Reading a nanobody interface on a bacterial cold-shock-type domain, mutation by mutation

Target (CSD domain-containing protein, from Bacteria): MSNQVIGTVKWFNEAKGFGFISQANGNDLFVHFRNILGDGFKKLIEGDQVSFTVGKGPKGLQAENVTTI

Starting design (a nanobody, numbered sequentially along the chain): QVQLVESGGGLVQAGGSLRLSCAASGFTFSKEFMHWYRQAPGKEREWVAAIDPSGSKTHYADSVKGRFTISRDNAKNTVYLQMNSLKPEDTAVYYCNVLKVFSDDDDENYWGQGTQVTVSS

Predicted structure:
Amino acid sequence: MSNQVIGTVKWFNEAKGFGFISQANGNDLFVHFRNILGDGFKKLIEGDQVSFTVGKGPKGLQAENVTTI
Amino acid sequence: QVQLVESGGGLVQAGGSLRLSCAASGFTFSKEFMHWYRQAPGKEREWVAAIDPSGSKTHYADSVKGRFTISRDNAKNTVYLQMNSLKPEDTAVYYCNVLKVFSDDDDENYWGQGTQVTVSS
Repeated sequence: MSNQVIGTVKWFNEAKGFGFISQANGNDLFVHFRNILGDGFKKLIEGDQVSFTVGKGPKGLQAENVTTI
Repeated sequence: QVQLVESGGGLVQAGGSLRLSCAASGFTFSKEFMHWYRQAPGKEREWVAAIDPSGSKTHYADSVKGRFTISRDNAKNTVYLQMNSLKPEDTAVYYCNVLKVFSDDDDENYWGQGTQVTVSS
């Protein structure tokens, strides 16, 4: 049941609402603010550890269901 | 109509350099992040570099950091990728990309046709 991947926020631009997440065993993944879970702060901070699933988006593979750990 | 046209690819020996260009039209270039991606045969397309609208902030994949430099000229609606110290693993088709993000689900994503870079050992 666990499709979760652990990664680290490489960068995130608040004004545009997107950025990239690095992972140990794969390419850097695009993350869109709409795919960040939680109330209020749909933002990520460089260096944060995150849990996510991999899906398809406009740039190819992307991080979905993104939660800071 | 958004158009992205890459150029500057070619065959180069390892350790060499190439400069890619992407001419953009059909949108307000100075308001958008621009990206370079690449795709090697049999691999997923991978993100390489990004540059913010003003050109003041740049981001790179770890595999190219220190060797590649993204830049832009907003007066010419052009984004560049200077590739130095090229390695055979840099061999790929390189794509220019823009994603225009909207508050609803009407995000617009555009790709160029790509330019081939081949690095021989």

Every structure and every outcome below is computed, not measured, so an experiment might show binding effects that differ from these.

1. The starting design is the first incumbent, the name used here for the best design so far. The mutation is D107L, in CDR3. In the incumbent, D107 hydrogen-bonds to the target's H32 and forms a salt bridge with its R34. The change is predicted to diminish binding greatly, and the incumbent stays. The model finds no reliable placement for the new design, so no new contacts can be read. A likely reason is that leucine, uncharged and greasy, can replace neither polar interaction.

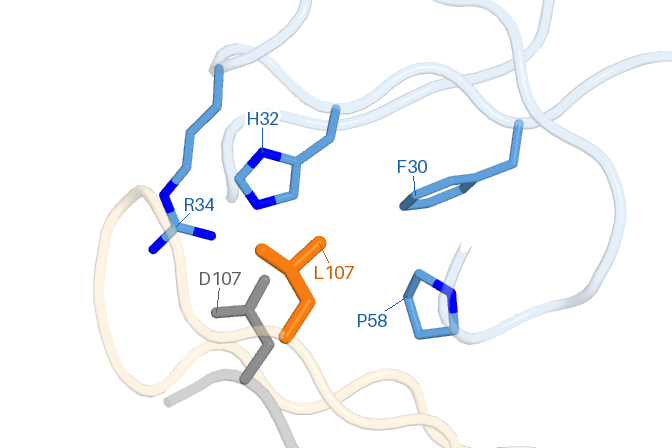
Close-up of D107L laid onto the earlier design's pose, with the old side chain in gray, the new one in orange and the target's F30, H32, R34 and P58 in blue. These views use one predicted model apiece and draw its polar contacts as dashes; the text follows the consensus of the predictions, so the two can differ.

2. Two mutations come together: H59M in CDR2 and L99M in CDR3. H59 rests on the target's W11, while L99 nestles against F30, P58 and K59. Together they are predicted to weaken binding by a large margin, so neither is kept. Again the model offers no trustworthy pose. Methionine is nonpolar and not far from leucine in size, so the old contacts alone do not explain so large a loss, and the pair cannot be separated.

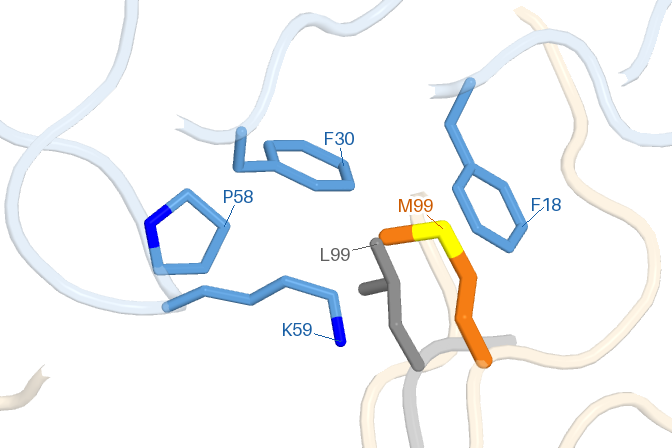
Close-up of L99M with the target's F18, F30, P58 and K59.

3. This design joins H59F in CDR2 to D107S in CDR3. H59 lies against the target's W11, and D107 holds H32 and R34 through its hydrogen bond and salt bridge. Predicted binding falls sharply, and the incumbent is unchanged. The pose is too uncertain to show what F59 or S107 would touch. Serine carries no charge to pair with R34, which may contribute, but the share owed to H59F is unknown.

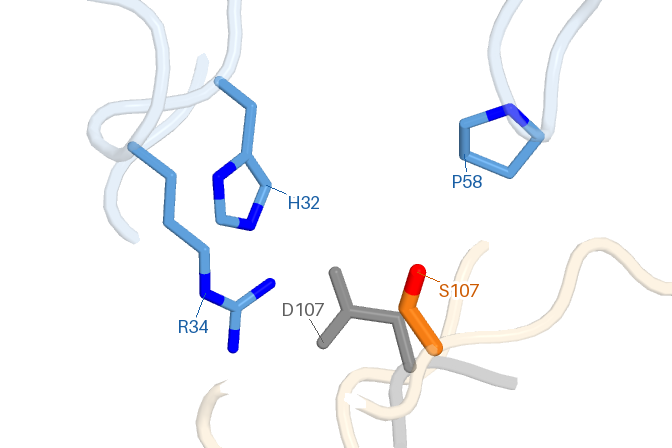
Close-up of D107S laid onto the earlier design's pose, with the target's H32, R34 and P58.

4. The mutations are S54D in CDR2 and N109D in CDR3. S54 has no steady contact with the target. N109 sits against P58, and its side chain hydrogen-bonds to that residue's backbone. Predicted binding is about the same, so the incumbent stays. D54 still finds no steady partner, whereas D109 leaves P58 for K59, which it both lies against and meets in a salt bridge. The exchange of a hydrogen bond for a pairing of opposite charges is perhaps roughly even here.

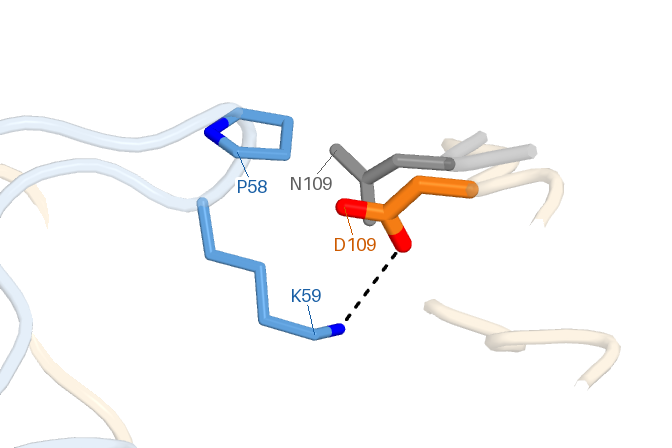
Close-up of N109D with the target's P58 and K59.

5. Two CDR3 residues change: V101T and S103L. V101 lies against the target's F18 and H32, and S103 has no steady contact. The pair is predicted to boost binding, and both mutations carry forward in a new incumbent. The T101 side chain hydrogen-bonds to the backbone of K16 and rests on K16 and F18. L103 covers F33, and its backbone hydrogen-bonds to R34. In exchange, D107 loses its salt bridge with R34 but now also lies against H32, and the backbone bond from the binder's K31 to K16 disappears. The likely gain is a polar contact at 101 and a greasy one at 103, though the two are not tested apart.

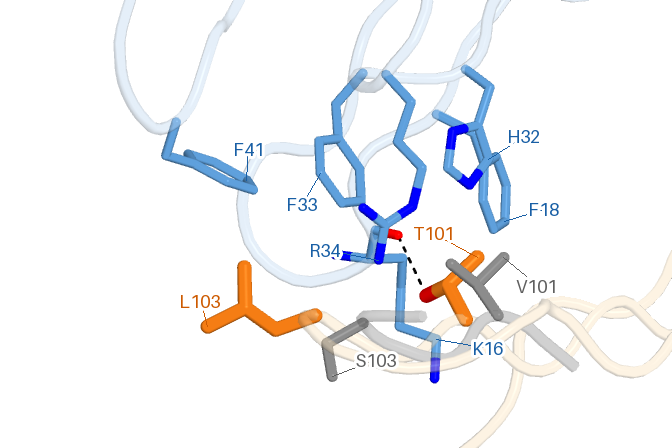
Close-up of V101T and S103L with the target's K16, F18, H32, F33, R34 and F41.

6. F33V in CDR1 is paired with N109D in CDR3. F33 spreads over the target's W11, N13, K16 and F18, while N109 again contacts P58. This design is predicted to improve binding, and it becomes the incumbent with both mutations. V33 keeps only F18, and D109 regains the salt bridge with K59 seen in trial 4. The binder's K65 also no longer sits close to the target's K10, a neighbor of like charge. The lost aromatic contacts would not suggest a gain. Easier charge pairing may help, but how much each mutation adds is unresolved.

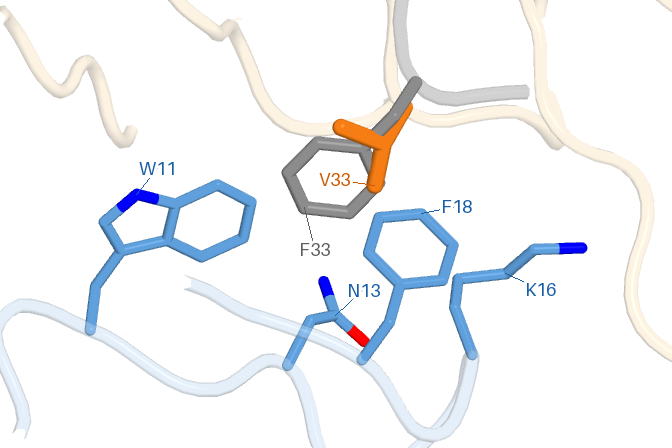
Close-up of F33V with the target's W11, N13, K16 and F18.

7. The next design carries E32Q in CDR1 and T101Y in CDR3. E32 forms a salt bridge with the target's K16. T101 hydrogen-bonds to the backbone of that same lysine and lies against F18. A large drop in binding is predicted, and the incumbent holds. No dependable pose emerges. Glutamine has no charge to offer K16, and tyrosine is far bulkier than threonine. Either could be responsible.

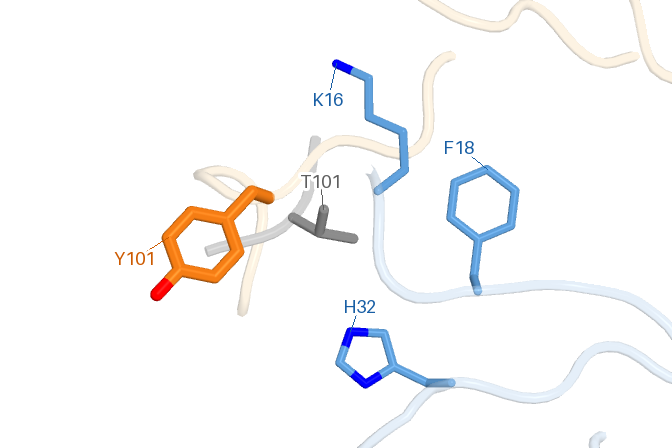
Close-up of T101Y with the target's K16, F18 and H32.

8. Here H35Y in CDR1 meets L103R in CDR3. H35 rests on the target's W11, and L103 lies against F33 while its backbone hydrogen-bonds to R34. The combination is predicted to diminish binding severely, and the incumbent remains. The model cannot place this design with confidence. Arginine would bring a positive charge toward the target's own R34, a plausible source of repulsion, although H35Y may matter as much.

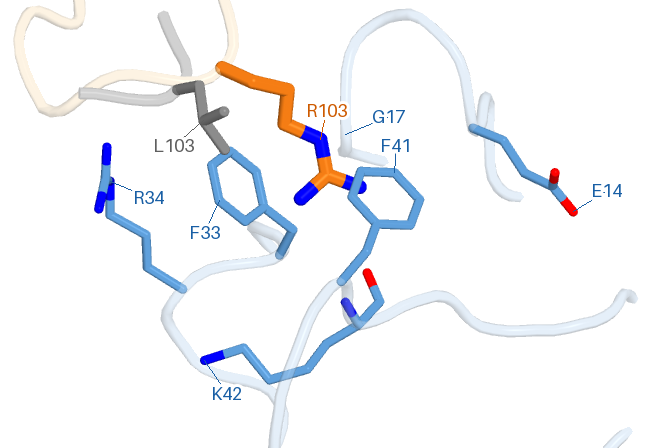
Close-up of L103R laid onto the earlier design's pose, with the target's E14, G17, F33, R34, F41 and K42.

9. H35W is tested alone, at the CDR1 position that touches the target's W11. It is predicted to cost a great deal of binding, so H35 stays. W35 turns up against F18 and F20 instead of W11, and on the far side of the interface the binder's D109 and W111 no longer lie against K59. Tryptophan is probably too large for this spot, shifting the neighboring contacts.

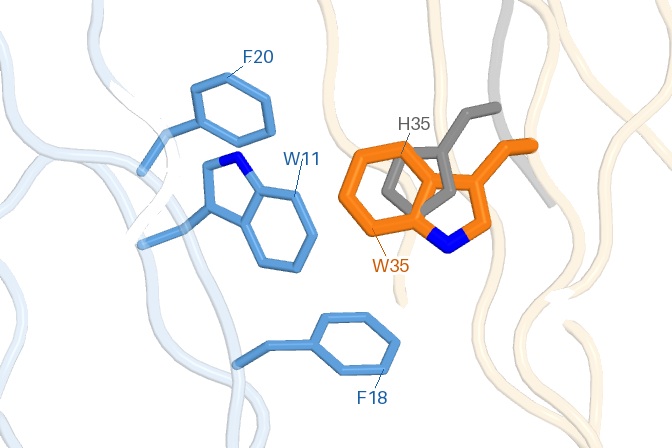
Close-up of H35W with the target's W11, F18 and F20.

10. Two neighboring CDR3 acids are replaced through D104Y and D105L. Both make only marginal contact with the target's R34. Even so, predicted binding drops heavily, and the incumbent is kept. Y104 is still at the edge of R34, L105 has no steady contact, and the binder's E46 now lies against N27. The contacts changed little, so the loss may reflect the removal of two negative charges near a positive arginine.

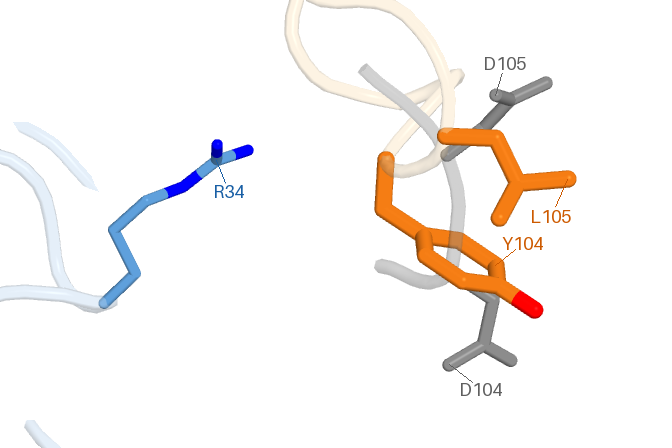
Close-up of D104Y and D105L with the target's R34.

11. H35Y returns, this time with L103V in CDR3. The residues replaced are the histidine on the target's W11 and the leucine that covers F33 and bonds to R34 through its backbone. Binding is again predicted to be much weaker, and the incumbent survives. There is no dependable pose to interpret. Valine is a mild substitute for leucine, which puts some suspicion on the bulkier tyrosine, but H35Y has not been tried by itself.

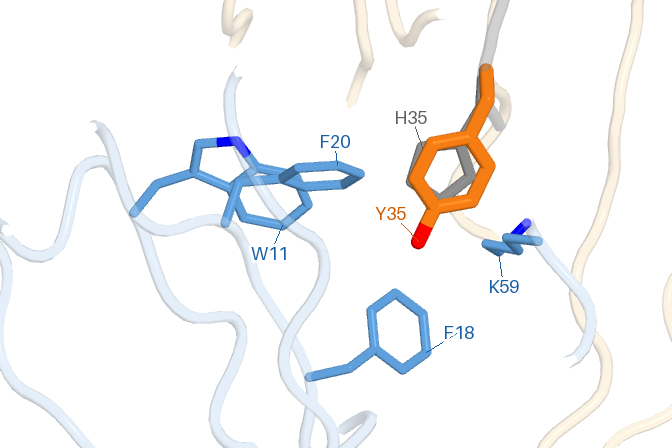
Close-up of H35Y with the target's W11, F18, F20 and K59.

12. T101S and D105V both fall in CDR3. T101 hydrogen-bonds to the backbone of the target's K16 and lies against F18, while D105 sits at the margin of R34. The outcome is a large predicted loss, and neither mutation is adopted. S101 only grazes K16. V105 gains a backbone hydrogen bond to R34, as does D104, but F102 and L103 lose theirs, and F102 moves against K16. Serine's smaller side chain and the missing charge at 105 are both plausible causes.

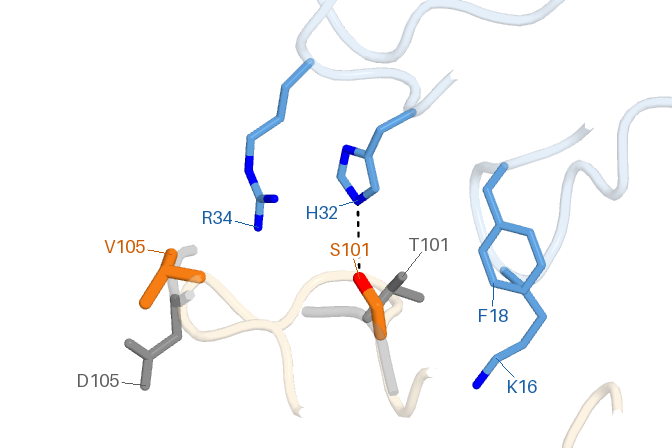
Close-up of T101S and D105V with the target's K16, F18, H32 and R34.

13. This design combines D104W and D107N, again in CDR3. D104 has slight contact with the target's R34, and D107 hydrogen-bonds to H32 and rests on it. Binding is predicted to suffer badly, so the incumbent stands. N107 leaves H32 for a glancing touch on R34, and W104 does no more than D104 did. F102 and L103 lose their backbone bonds to R34, while H35 now also meets F18. Asparagine is close to aspartate in size but neutral, which hints that charge matters at 107.

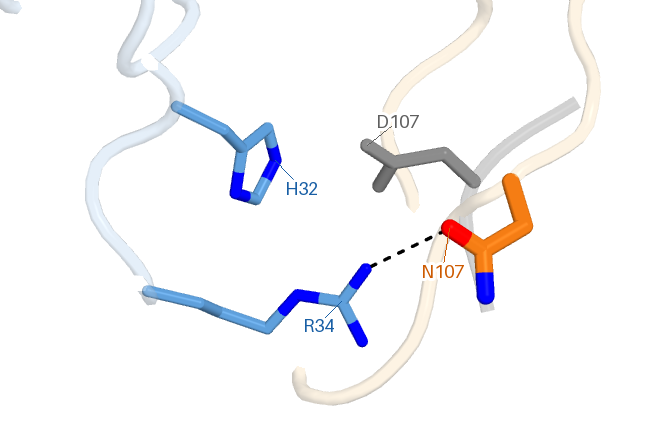
Close-up of D107N with the target's H32 and R34.

14. S56G in CDR2 accompanies T101V in CDR3. S56 has no steady contact, and T101 offers its hydrogen bond to the backbone of the target's K16 along with its place against F18. Binding is predicted to diminish, though less drastically than in trial 13, and the incumbent is retained. V101 covers F18, H32 and F33, K31 recovers its backbone bond to K16, and H35 reaches F18. Since valine's side chain cannot hydrogen-bond, the lost polar contact may outweigh the added greasy ones.

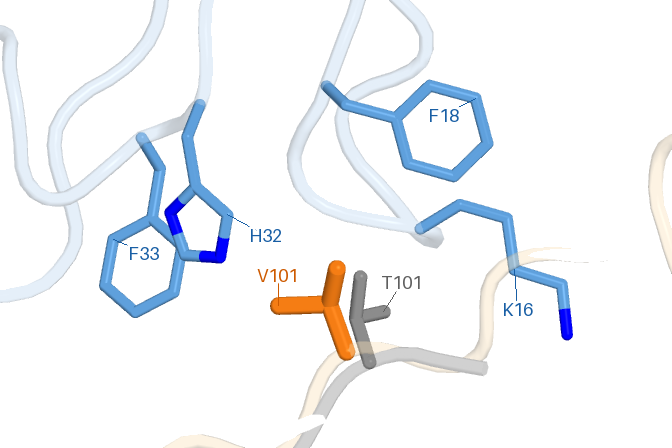
Close-up of T101V with the target's K16, F18, H32 and F33.

15. H35I is made alone, replacing the CDR1 histidine that rests on the target's W11. It is predicted to boost binding, and I35 enters the new incumbent. I35 keeps the contact with W11. Around it, V33 also meets N13 and W47 hydrogen-bonds to D28, while Y60 gives up its backbone bond to K10. A nonpolar side chain of moderate size seems to suit the tryptophan surface.

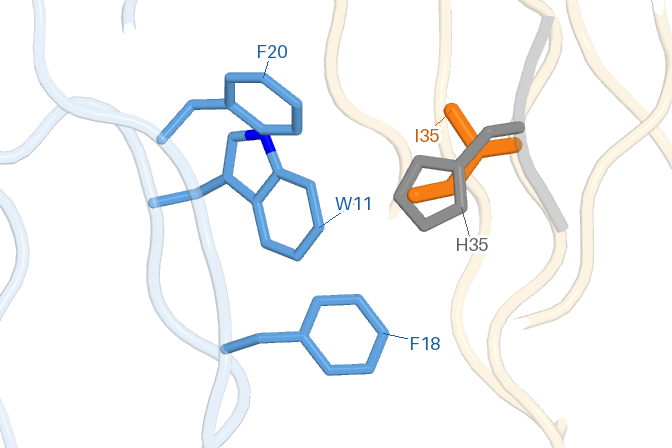
Close-up of H35I with the target's W11, F18 and F20.

16. F102L and L103S are adjacent in CDR3. Both old residues hydrogen-bond to the target's R34 through their backbones, and L103 also lies against F41. The pair is predicted to weaken binding, so the incumbent is not replaced. L102 keeps its backbone bond, S103 has no steady contact, and D107 regains a salt bridge with R34. Small, polar serine cannot cover F41 as leucine does, a likely part of the loss.

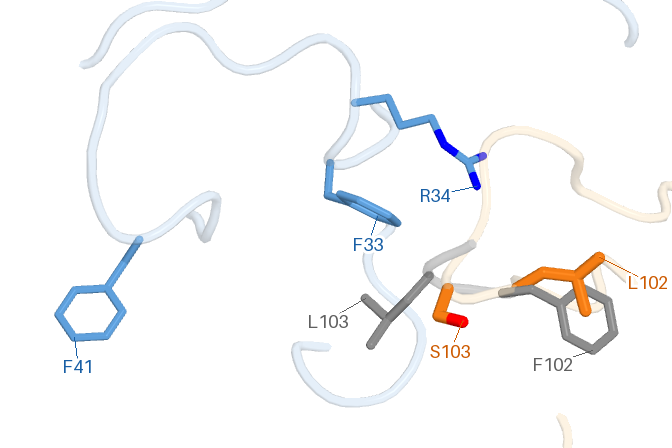
Close-up of F102L and L103S with the target's F33, R34 and F41.

17. D107S is made by itself, removing the CDR3 aspartate that hydrogen-bonds to the target's H32 and lies against it. Predicted binding collapses by a wide margin, and D107 is kept. S107 has no steady contact. V33 loses N13, and F102 and D105 lose their backbone bonds to R34. New contacts from K31 and F102 to K16, and from E44 to L61, do not make up for this. Serine is shorter and uncharged, which probably leaves H32 without its partner.

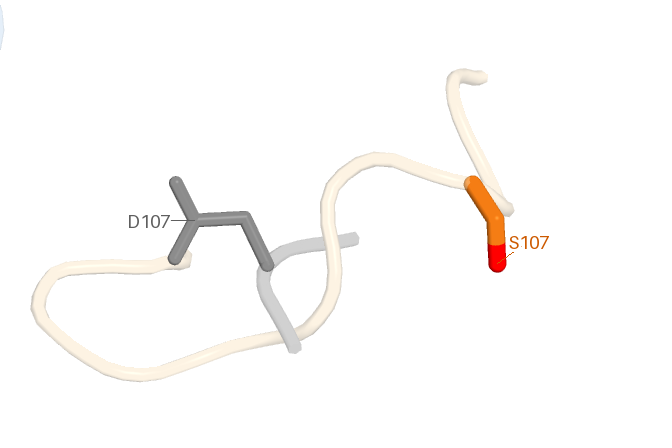
Close-up of D107S, with the old binder laid onto the new pose; no target residue is close enough to be drawn.

The best design overall is the incumbent from trial 15, carrying F33V, H35I, V101T, S103L and N109D. It is predicted to bind far better than the starting design.

Final design: QVQLVESGGGLVQAGGSLRLSCAASGFTFSKEVMIWYRQAPGKEREWVAAIDPSGSKTHYADSVKGRFTISRDNAKNTVYLQMNSLKPEDTAVYYCNVLKTFLDDDDEDYWGQGTQVTVSS

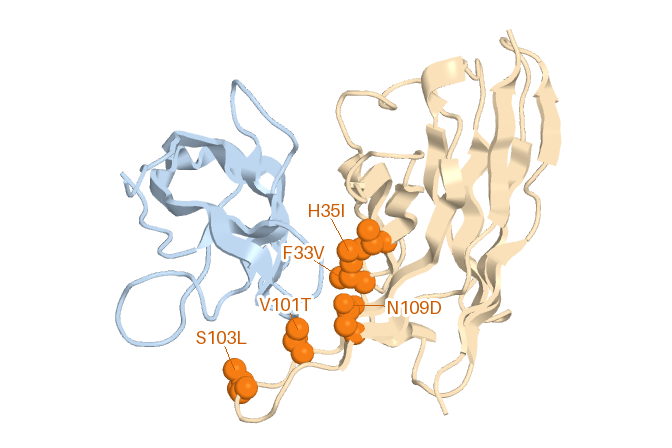
The whole final complex, with the target in pale blue, the binder in pale orange and the side chains that differ from the start as orange spheres.

What this target wants from a binder is, by these predictions, a greasy center ringed by well-placed charges. The center is the target's W11 and F18. At binder position 35 the predictions favor isoleucine over histidine and disfavor tryptophan; tyrosine appears only in losing pairs. Valine at 33 fits the best design, though its benefit is not separated from that of N109D.

In CDR3, the predictions favor keeping aspartate at 107, beside H32 and R34: serine alone is very costly, and leucine and asparagine also appear in designs that lose heavily. Threonine looks best at 101, where it is small enough to fit and able to hydrogen-bond to K16's backbone. Valine, serine and tyrosine all accompany losses there, each alongside another mutation. Leucine at 103 covers F33 or F41, and designs with arginine, valine or serine there fare worse, again never tested alone.

The target's lysines and R34 call for acids. The predictions favor E32 facing K16 and D109 facing K59, and they advise caution in removing D104 or D105 near R34, with the doubt that belongs to paired mutations. W47, which spans K10, W11, F20 and D28, and D62, which pairs with K10, also support the interface but were never varied. What to avoid is oversized aromatic residues at 35, lost negative charge opposite H32 and R34, and added positive charge near R34.